# Mutating a nanobody against a Clostridiaceae HPt domain-containing protein

Target sequence: METVSCRYDIEGLAKDMEVDLTTISTLYSEYFLEMKENIYKSETLCAKEDYASLERIIHNIKGTSISLNIKDIYYTSLSLDNQLKNNKCEQATCGINTINELFNEAEKDIKEFFHQNGIEL

Starting nanobody (both chains are numbered sequentially): QVQLQESGGGLVQPGGSLRLSCAASGDISSSLGNGWYRQSPGKQRELVATIFRSGYTYHVYSVKGRFTISRENAKNAWYLQMNSLKPEDTGVYYCHALFLDRSASWGQGTQVTVSS

Predicted structure:
Amino acid sequence: METVSCRYDIEGLAKDMEVDLTTISTLYSEYFLEMKENIYKSETLCAKEDYASLERIIHNIKGTSISLNIKDIYYTSLSLDNQLKNNKCEQATCGINTINELFNEAEKDIKEFFHQNGIEL
Amino acid sequence: QVQLQESGGGLVQPGGSLRLSCAASGDISSSLGNGWYRQSPGKQRELVATIFRSGYTYHVYSVKGRFTISRENAKNAWYLQMNSLKPEDTGVYYCHALFLDRSASWGQGTQVTVSS
């Protein structure tokens, strides 16, 4: 079994929150469910050109991602959120696709980290 | 250093309700997360609910549908509405905040007792 180096500092966040890995894992599980729903909604809203509603979803992704120290998704969603706020919507599909790709990799890495610590998500 | 103070605990019968409040001594509008934890006798402290910076809320399965976390940034406060209380909800409830600089604060705890 190979050791997986997680891109996200989950142990540091748990230390900062003064909680154990089991406790913080429940926040990541909820994040996964929320992200799957938000990515689906984002794709739908983008197809409808409902950029006001899309901006609210991207804003939520931004906030929850930084709260869980998922910085690559945070920075991508920050950039997209700013574009949407300034009515620069031509890159919205690319931005959503990038967030989806980052999320798929984040979910894999985070689940492997917890698995190596005896926690199944 | 932001200080937190809980209020609203007490003794209640099964099926009853309580509302916990957490007052912060400083601005919470940019906190990364505001939460409630509880500790039952002989057990580890466990997460009950958290509200993220975005306003999204999470509740552990055992309290879903019964407890509701909410936040009032203008009052530097957040709350836990606890309905349909059960004896297993008995414990000391602590509020918790994680701030943008990664510092954390805990309240001193408030006792909740659910007993007939």
């Amino acid at each position: 079994m190979e050791t997986v180096s997680c891109r996200y500092d989950i142990e540091g966040l748990a230390k900062d929150m003064e909680v154990d890995l089991t406790t913080i894992s429940t926040l990541y599980s909820e994040y996964f469910l929320e992200m799957k729903e938000n990515i689906y909604k984002s794709e739908t809203l983008c197809a409808k050109e409902d950029y006001a509603s899309l901006e609210r979803i991207i804003h939520n992704i931004k906030g929850t991602s930084i709260s869980l120290n998922i910085k690559d998704i945070y920075y991508t969603s920050l950039s997209l959120d700013n574009q949407l706020k300034n009515n620069k919507c031509e890159q919205a599909t690319c931005g959503i696709n990038t967030i989806n790709e980052l999320f798929n990799e984040a979910e894999k890495d985070i689940k492997e980290f917890f698995h190596q610590n005896g926690i199944e998500l | 250093q932001v200080q937190l103070q809980e209020s609203g605990g007490g003794l209640v019968q099964p099926g009853g309700s309580l509302r916990l409040s957490c007052a912060a001594s400083g601005d919470i509008s940019s906190s990364l997360g505001n939460g409630w934890y509880r500790q039952s006798p002989g057990k580890q402290r466990e997460l009950v609910a958290t509200i993220f910076r975005s306003g999204y809320t999470y509740h552990v399965y055992s309290v879903k549908g019964r407890f509701t976390i909410s936040r009032e940034n203008a009052k530097n406060a957040w709350y836990l509405q606890m309905n349909s209380l059960k004896p297993e909800d008995t414990g000391v409830y602590y509020c918790h905040a994680l701030f943008l600089d990664r510092s954390a604060s805990w309240g001193q705890g408030t006792q909740v007792t659910v007993s007939s």

All structures and binding changes described here are computed, not measured.

## Trial 1: L to P at position 32, Y to S at position 58, R to F at position 102

The starting nanobody is the reference, the design each variant must beat. It has no reliably modelled pose, so the contacts of its L32 (CDR1), Y58 (CDR2) and R102 (CDR3) are unknown. All told, the variant is predicted to bind more weakly. Its placement is also uncertain, leaving no contacts to explain the decline.

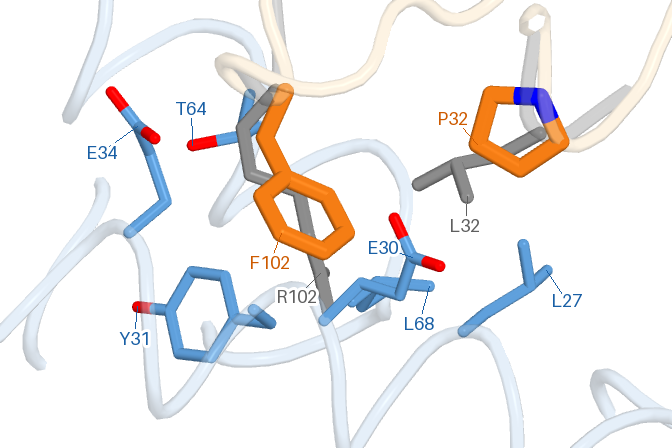
Binder positions 102 (R to F) and 32 (L to P) near target L27, E30 and L68, with old side chains gray, new ones orange and target residues blue. Only one of the repeated predictions is pictured each time, with dashes for its possible hydrogen bonds; the description keeps to bonds found in a majority of the models.

## Trial 2: H to F at position 96, A to N at position 104

Neither binder residue, both in CDR3, has a known partner. Applied to the reference, the pair disfavors predicted binding. The added aromatic ring and amide yield no dependable pose.

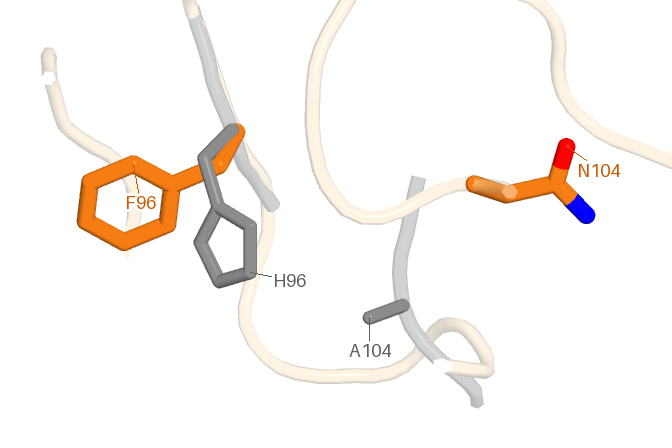
Binder positions 104 (A to N) and 96 (H to F), with no target residue close enough to draw.

## Trial 3: S to Y at position 54, H to V at position 96

The binder's S54 lies in CDR2 and H96 in CDR3, both without established contacts. The predicted effect on binding is about neutral. The docking remains unsettled, so this says little about what either position prefers.

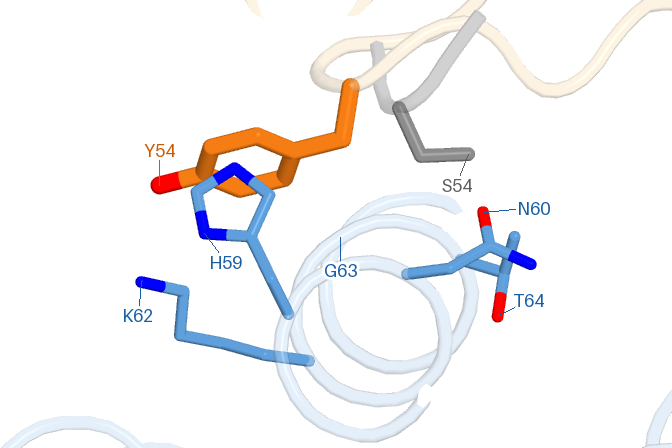
S to Y at binder position 54, near target N60, G63 and T64.

## Trial 4: S to R at position 54, R to G at position 102

These mutations add a positive charge to CDR2 and remove one from CDR3, at binder sites with no known contacts. Overall, the variant is expected to bind more weakly. No trustworthy interface emerges to show why.

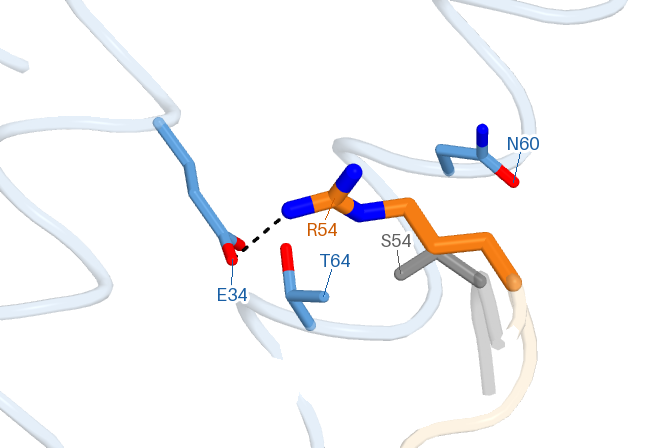
S to R at binder position 54, near target E34, N60 and T64.

## Trial 5: Y to N at position 56, R to F at position 102

The binder's CDR2 gives up a ring and CDR3 gains one, with the old residues' partners unknown. On the reference, this combination works against modelled binding. The pose stays unresolved, and neither mutation can be singled out.

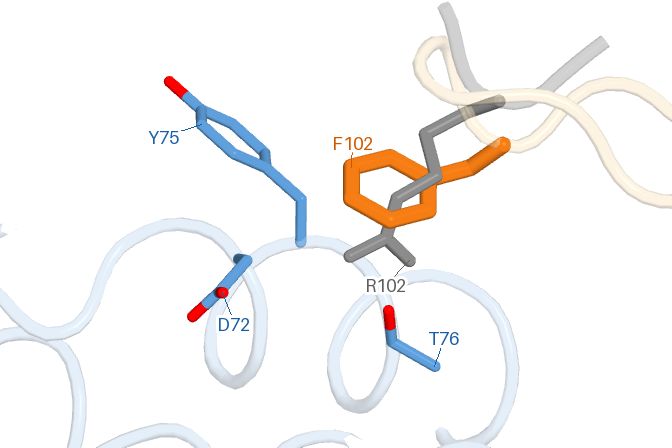
R to F at binder position 102, near target D72, Y75 and T76.

## Trial 6: H to M at position 96, R to Y at position 102

Two polar CDR3 residues of the binder, neither with defined contacts, become more hydrophobic. The computed result is unfavorable. The extra nonpolar surface finds no definite place on the target.

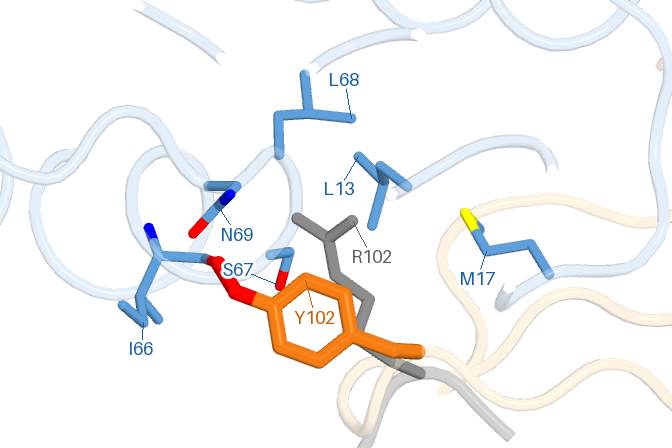
R to Y at binder position 102, near target L13, M17 and S67.

## Trial 7: F to Y at position 52, A to G at position 104

The binder's F52 in CDR2 gains a hydroxyl and A104 in CDR3 loses a methyl; what they touch is unknown. Taken together, the mutations weaken predicted binding. Without a firm pose, the cause stays open.

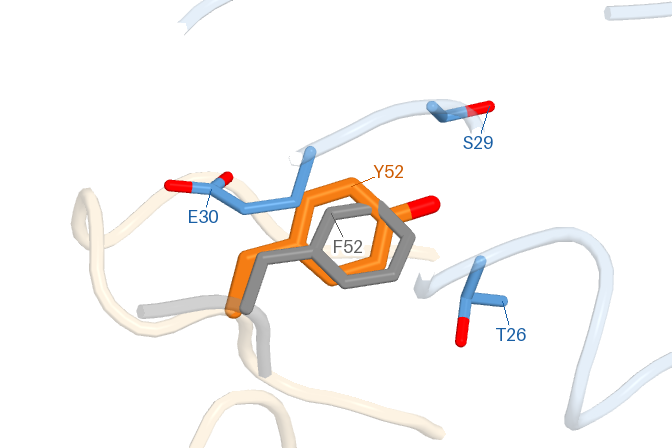
F to Y at binder position 52, near target T26, S29 and E30.

## Trial 8: Y to S at position 56, R to Y at position 102

The binder's Y56 (CDR2) and R102 (CDR3) have no assignable partners. Made in the reference, these mutations disfavor computed binding, again with an uncertain pose. Every variant replacing R102 has fared worse, which hints that it is useful, though it never changes alone.

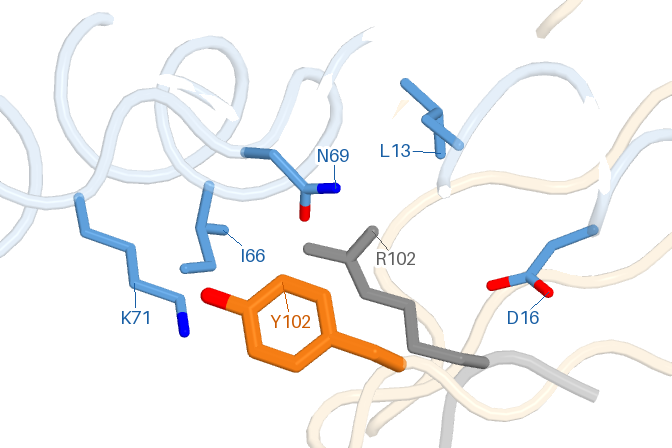
R to Y at binder position 102, near target L13, D16 and N69.

## Trial 9: F to Y at position 52, S to N at position 54

Both are conservative mutations in the binder's CDR2, at residues whose contacts are undetermined. For predicted binding, the pair is unfavorable. The new hydroxyl and amide could form hydrogen bonds, but the model settles on no arrangement.

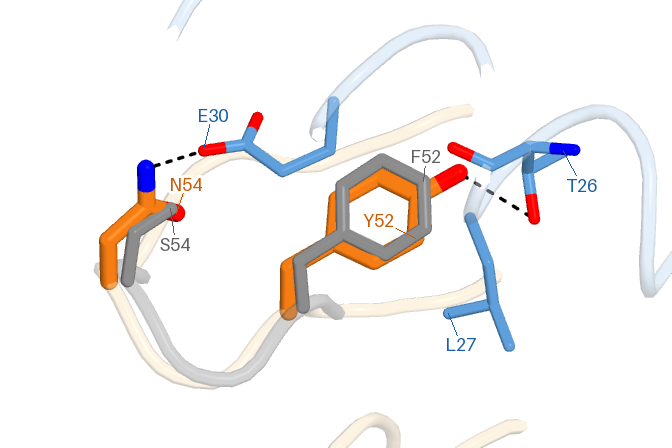
Binder positions 52 (F to Y) and 54 (S to N), with target T26, L27 and E30.

## Trial 10: R to L at position 53, Y to L at position 58

The binder's R53 and Y58, both in CDR2, have no known contacts. All told, the variant is predicted to bind far more strongly, and it becomes the reference.

A defined pose appears. Binder L58 rests against target L27 and E30, while L53 only grazes target G63, I66 and S67. Leucine suits the nonpolar side chain of L27, and losing a long, charged arginine may let the loop approach the target's helices. The gain belongs to the pair.

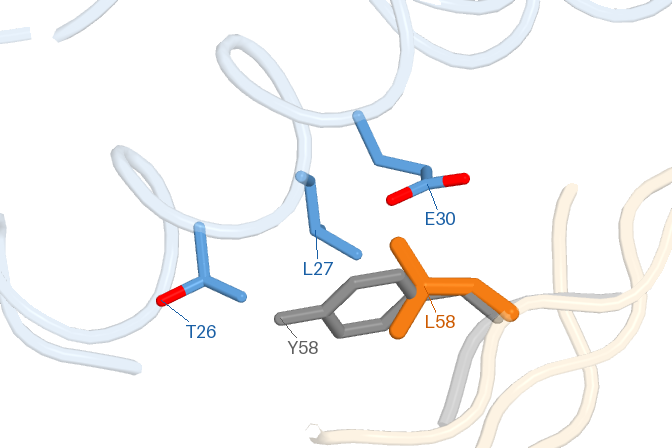
Y to L at binder position 58, near target T26, L27 and E30.

## Trial 11: G to F at position 33, Y to H at position 56

Binder G33 in CDR1 makes no consistent contact, while Y56 in CDR2 lies against target E34 and T64. Applied to the reference, the pair strongly favors predicted binding, and both mutations are carried forward.

Binder F33 now meets target M17, L27, S67 and L68, plausibly covering a largely hydrophobic patch that glycine cannot reach. H56 keeps the tyrosine's contacts and adds a hydrogen bond to target E30. The binder also gains a hydrogen bond from its L53 backbone to target S67, and its L58 reaches target T26. Both burial and polar pairing probably contribute.

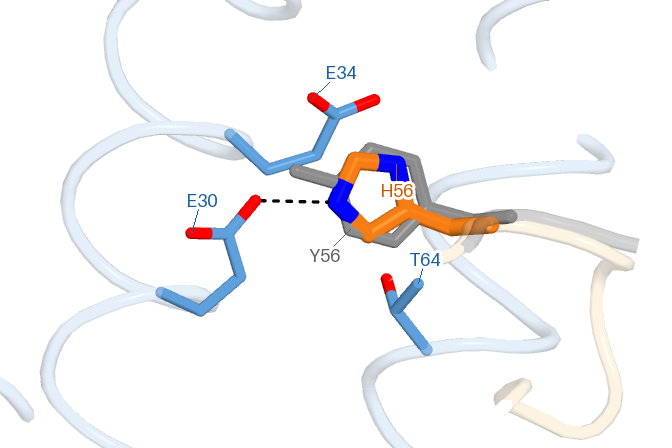
Y to H at binder position 56, near target E30, E34 and T64.

## Trial 12: F to L at position 52, S to G at position 54

In CDR2, binder F52 touches target T64, S67 and L68, and S54 sits against target N60 and G63. The modelled effect is unfavorable, so the reference stays.

Binder L52 keeps the same partners, but G54 only brushes the target. Elsewhere, binder F33 reaches target L13, Y37 replaces H96 in hydrogen bonding to the target's M17 backbone, and R45 forms a salt bridge with target E18. Binder Y37 leaves target T23, and L98 leaves target M17. Glycine may cost packing and loosen the loop, though these mixed changes leave the cause uncertain.

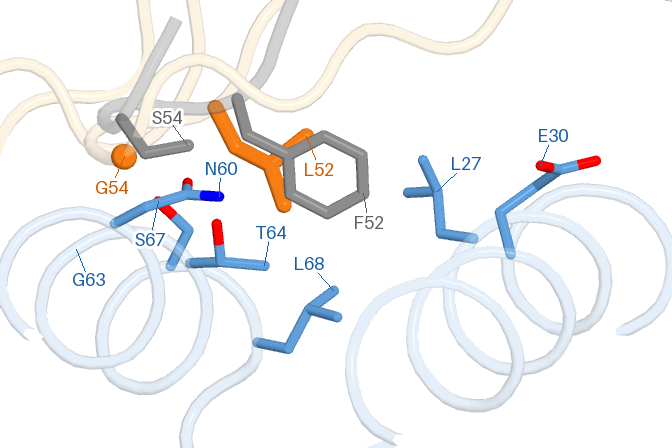
Binder positions 52 (F to L) and 54 (S to G), near target N60, G63, T64, S67 and L68.

## Trial 13: L to A at position 53, L to K at position 58

In CDR2, the backbone of binder L53 hydrogen bonds to target S67, and L58 contacts target T26, L27 and E30. Overall, this variant is expected to bind far more weakly and is discarded.

The pose shifts. Binder A53 loses steady contact, and K58 touches only target T26, forming no salt bridge with E30. The binder's L32 loses its backbone bond to target S67, and F33 leaves target M17 and S67. New contacts from binder F52 and S54 apparently cannot compensate. The two leucines likely help hold the binder in register.

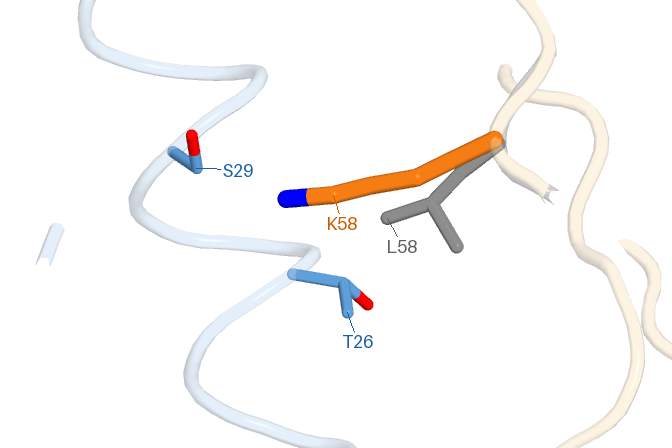
L to K at binder position 58, near target T26 and S29.

## Trial 14: S to N at position 54, L to E at position 58

Binder S54 lies against target N60 and G63, and L58 against target T26, L27 and E30. On the reference, these CDR2 mutations sharply disfavor computed binding and are dropped.

Binder N54 gains a hydrogen bond to target N60, but E58 brings a negative charge close to target E30 and E34. The bonds from binder L53 to target S67 and from binder H56 to target E30 disappear. Repulsion, along with lost packing on target L27, is the likeliest explanation.

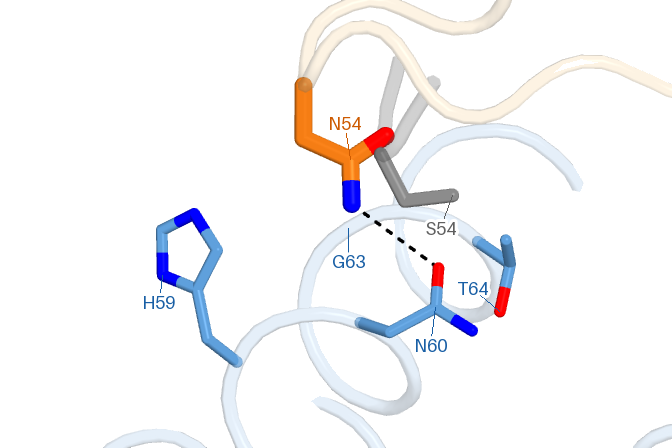
S to N at binder position 54, near target N60, G63 and T64.

## Trial 15: F to L at position 52, H to N at position 56, L to F at position 58

Within CDR2, binder F52 touches target T64, S67 and L68. H56 hydrogen bonds to target E30 and contacts E34 and T64, while L58 covers target T26, L27 and E30. The predicted effect is favorable, and this variant becomes the reference.

Binder L52 and F58 keep their predecessors' partners, while N56 hydrogen bonds to target E34 and N60. As in trial 12, binder F33 reaches target L13, Y37 takes over the M17 backbone bond, and R45 pairs with target E18, suggesting that the shared L52 drives this adjustment. Binder F33 loses target L68, and Y37 loses target T23. Since trial 12 fared worse, the benefit may come from the amide at 56, the broader ring at 58 or keeping S54.

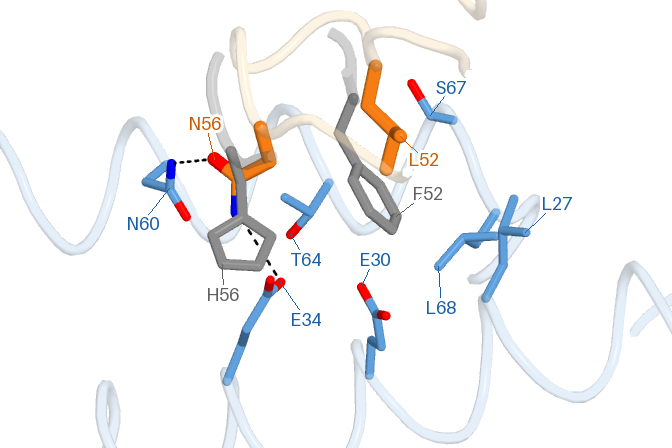
Binder positions 52 (F to L) and 56 (H to N), near target E34, N60, T64, S67 and L68.

## Trial 16: F to L at position 58, L to Y at position 98

Binder F58 in CDR2 covers target T26, L27 and E30, and L98 in CDR3 touches target D16. Together, the mutations weaken predicted binding, so the reference stands.

Binder Y98 adds contact with target L13 and a hydrogen bond to D16, but L58 no longer reaches target E30. The binder also loses its K64 salt bridge to target E30, its R102 contact with target L13 and its W106 hydrogen bond to target E18. Leucine served earlier at 58, so it may simply cover less than phenylalanine, or Y98 may crowd its neighbors.

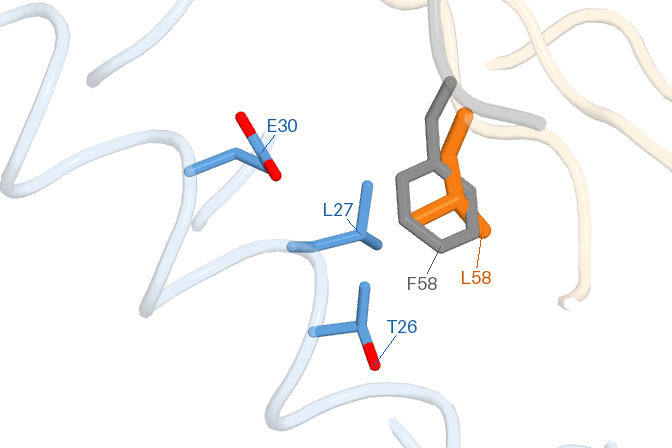
F to L at binder position 58, near target T26, L27 and E30.

## Trial 17: F to W at position 33, N to Y at position 56

Binder F33 in CDR1 contacts target L13, M17, L27 and S67. N56 in CDR2 hydrogen bonds to target E34 and N60 and touches T64. Applied to the reference, the pair heavily disfavors modelled binding and is not kept.

Binder W33 hydrogen bonds to the target's S67 backbone but loses L13, while Y56 trades the asparagine's bonds for one to target E30. Binder L52 leaves target L68, and W106 loses its bond to target E18, despite gains at binder S54, H96 and L98. Two bulkier residues together may disturb a close fit.

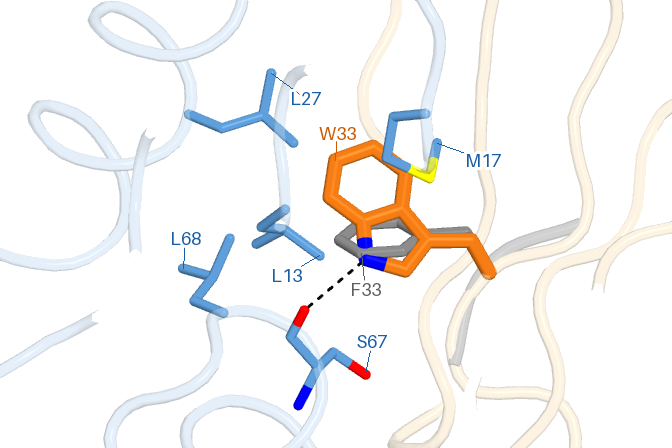
F to W at binder position 33, near target L13, M17, L27, S67 and L68.

## What the predictions favor against this target

The best design comes from trial 15, with a confidently modelled interface and far stronger predicted binding than the start. It carries G to F at position 33, F to L at position 52, R to L at position 53, Y to N at position 56 and Y to F at position 58.

Final sequence: QVQLQESGGGLVQPGGSLRLSCAASGDISSSLFNGWYRQSPGKQRELVATILLSGNTFHVYSVKGRFTISRENAKNAWYLQMNSLKPEDTGVYYCHALFLDRSASWGQGTQVTVSS

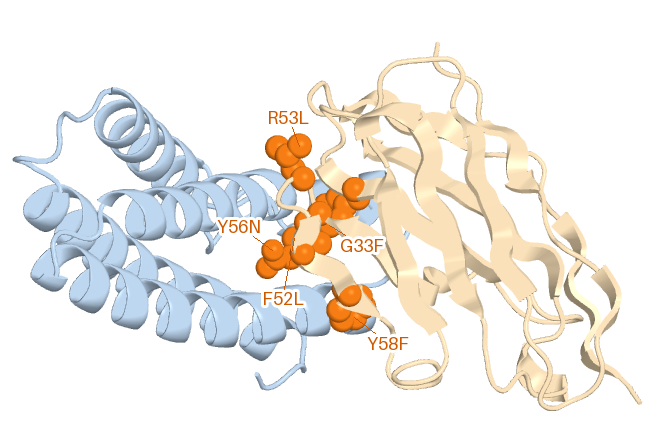
The final complex, with the target pale blue, the binder pale orange and side chains that differ from the start as orange spheres.

The predictions favor a hydrophobic center on the target's helices: binder F33 against target L13, M17 and L27, binder L52 against target T64, S67 and L68, and binder F58 against target T26, L27 and E30. Leucines at binder positions 32 and 53 pack alongside, their backbones hydrogen bonding to target S67.

Around that center, the model favors compact polar residues, with binder S54 near target N60 and G63, and binder N56 bonding to target E34 and N60. The target's acidic residues pair with positive ones on the binder: D16 with R102, E18 with R45 and E30 with K64. The framework also contributes through binder Y37, L47 and W106, which meet the target's M17 to T23 stretch.

The predictions argue against either charge at binder position 58, trimming 53 or 54, enlarging 33 and 56 together, and replacing R102. Because every trial combines mutations, these preferences are inferences about individual positions.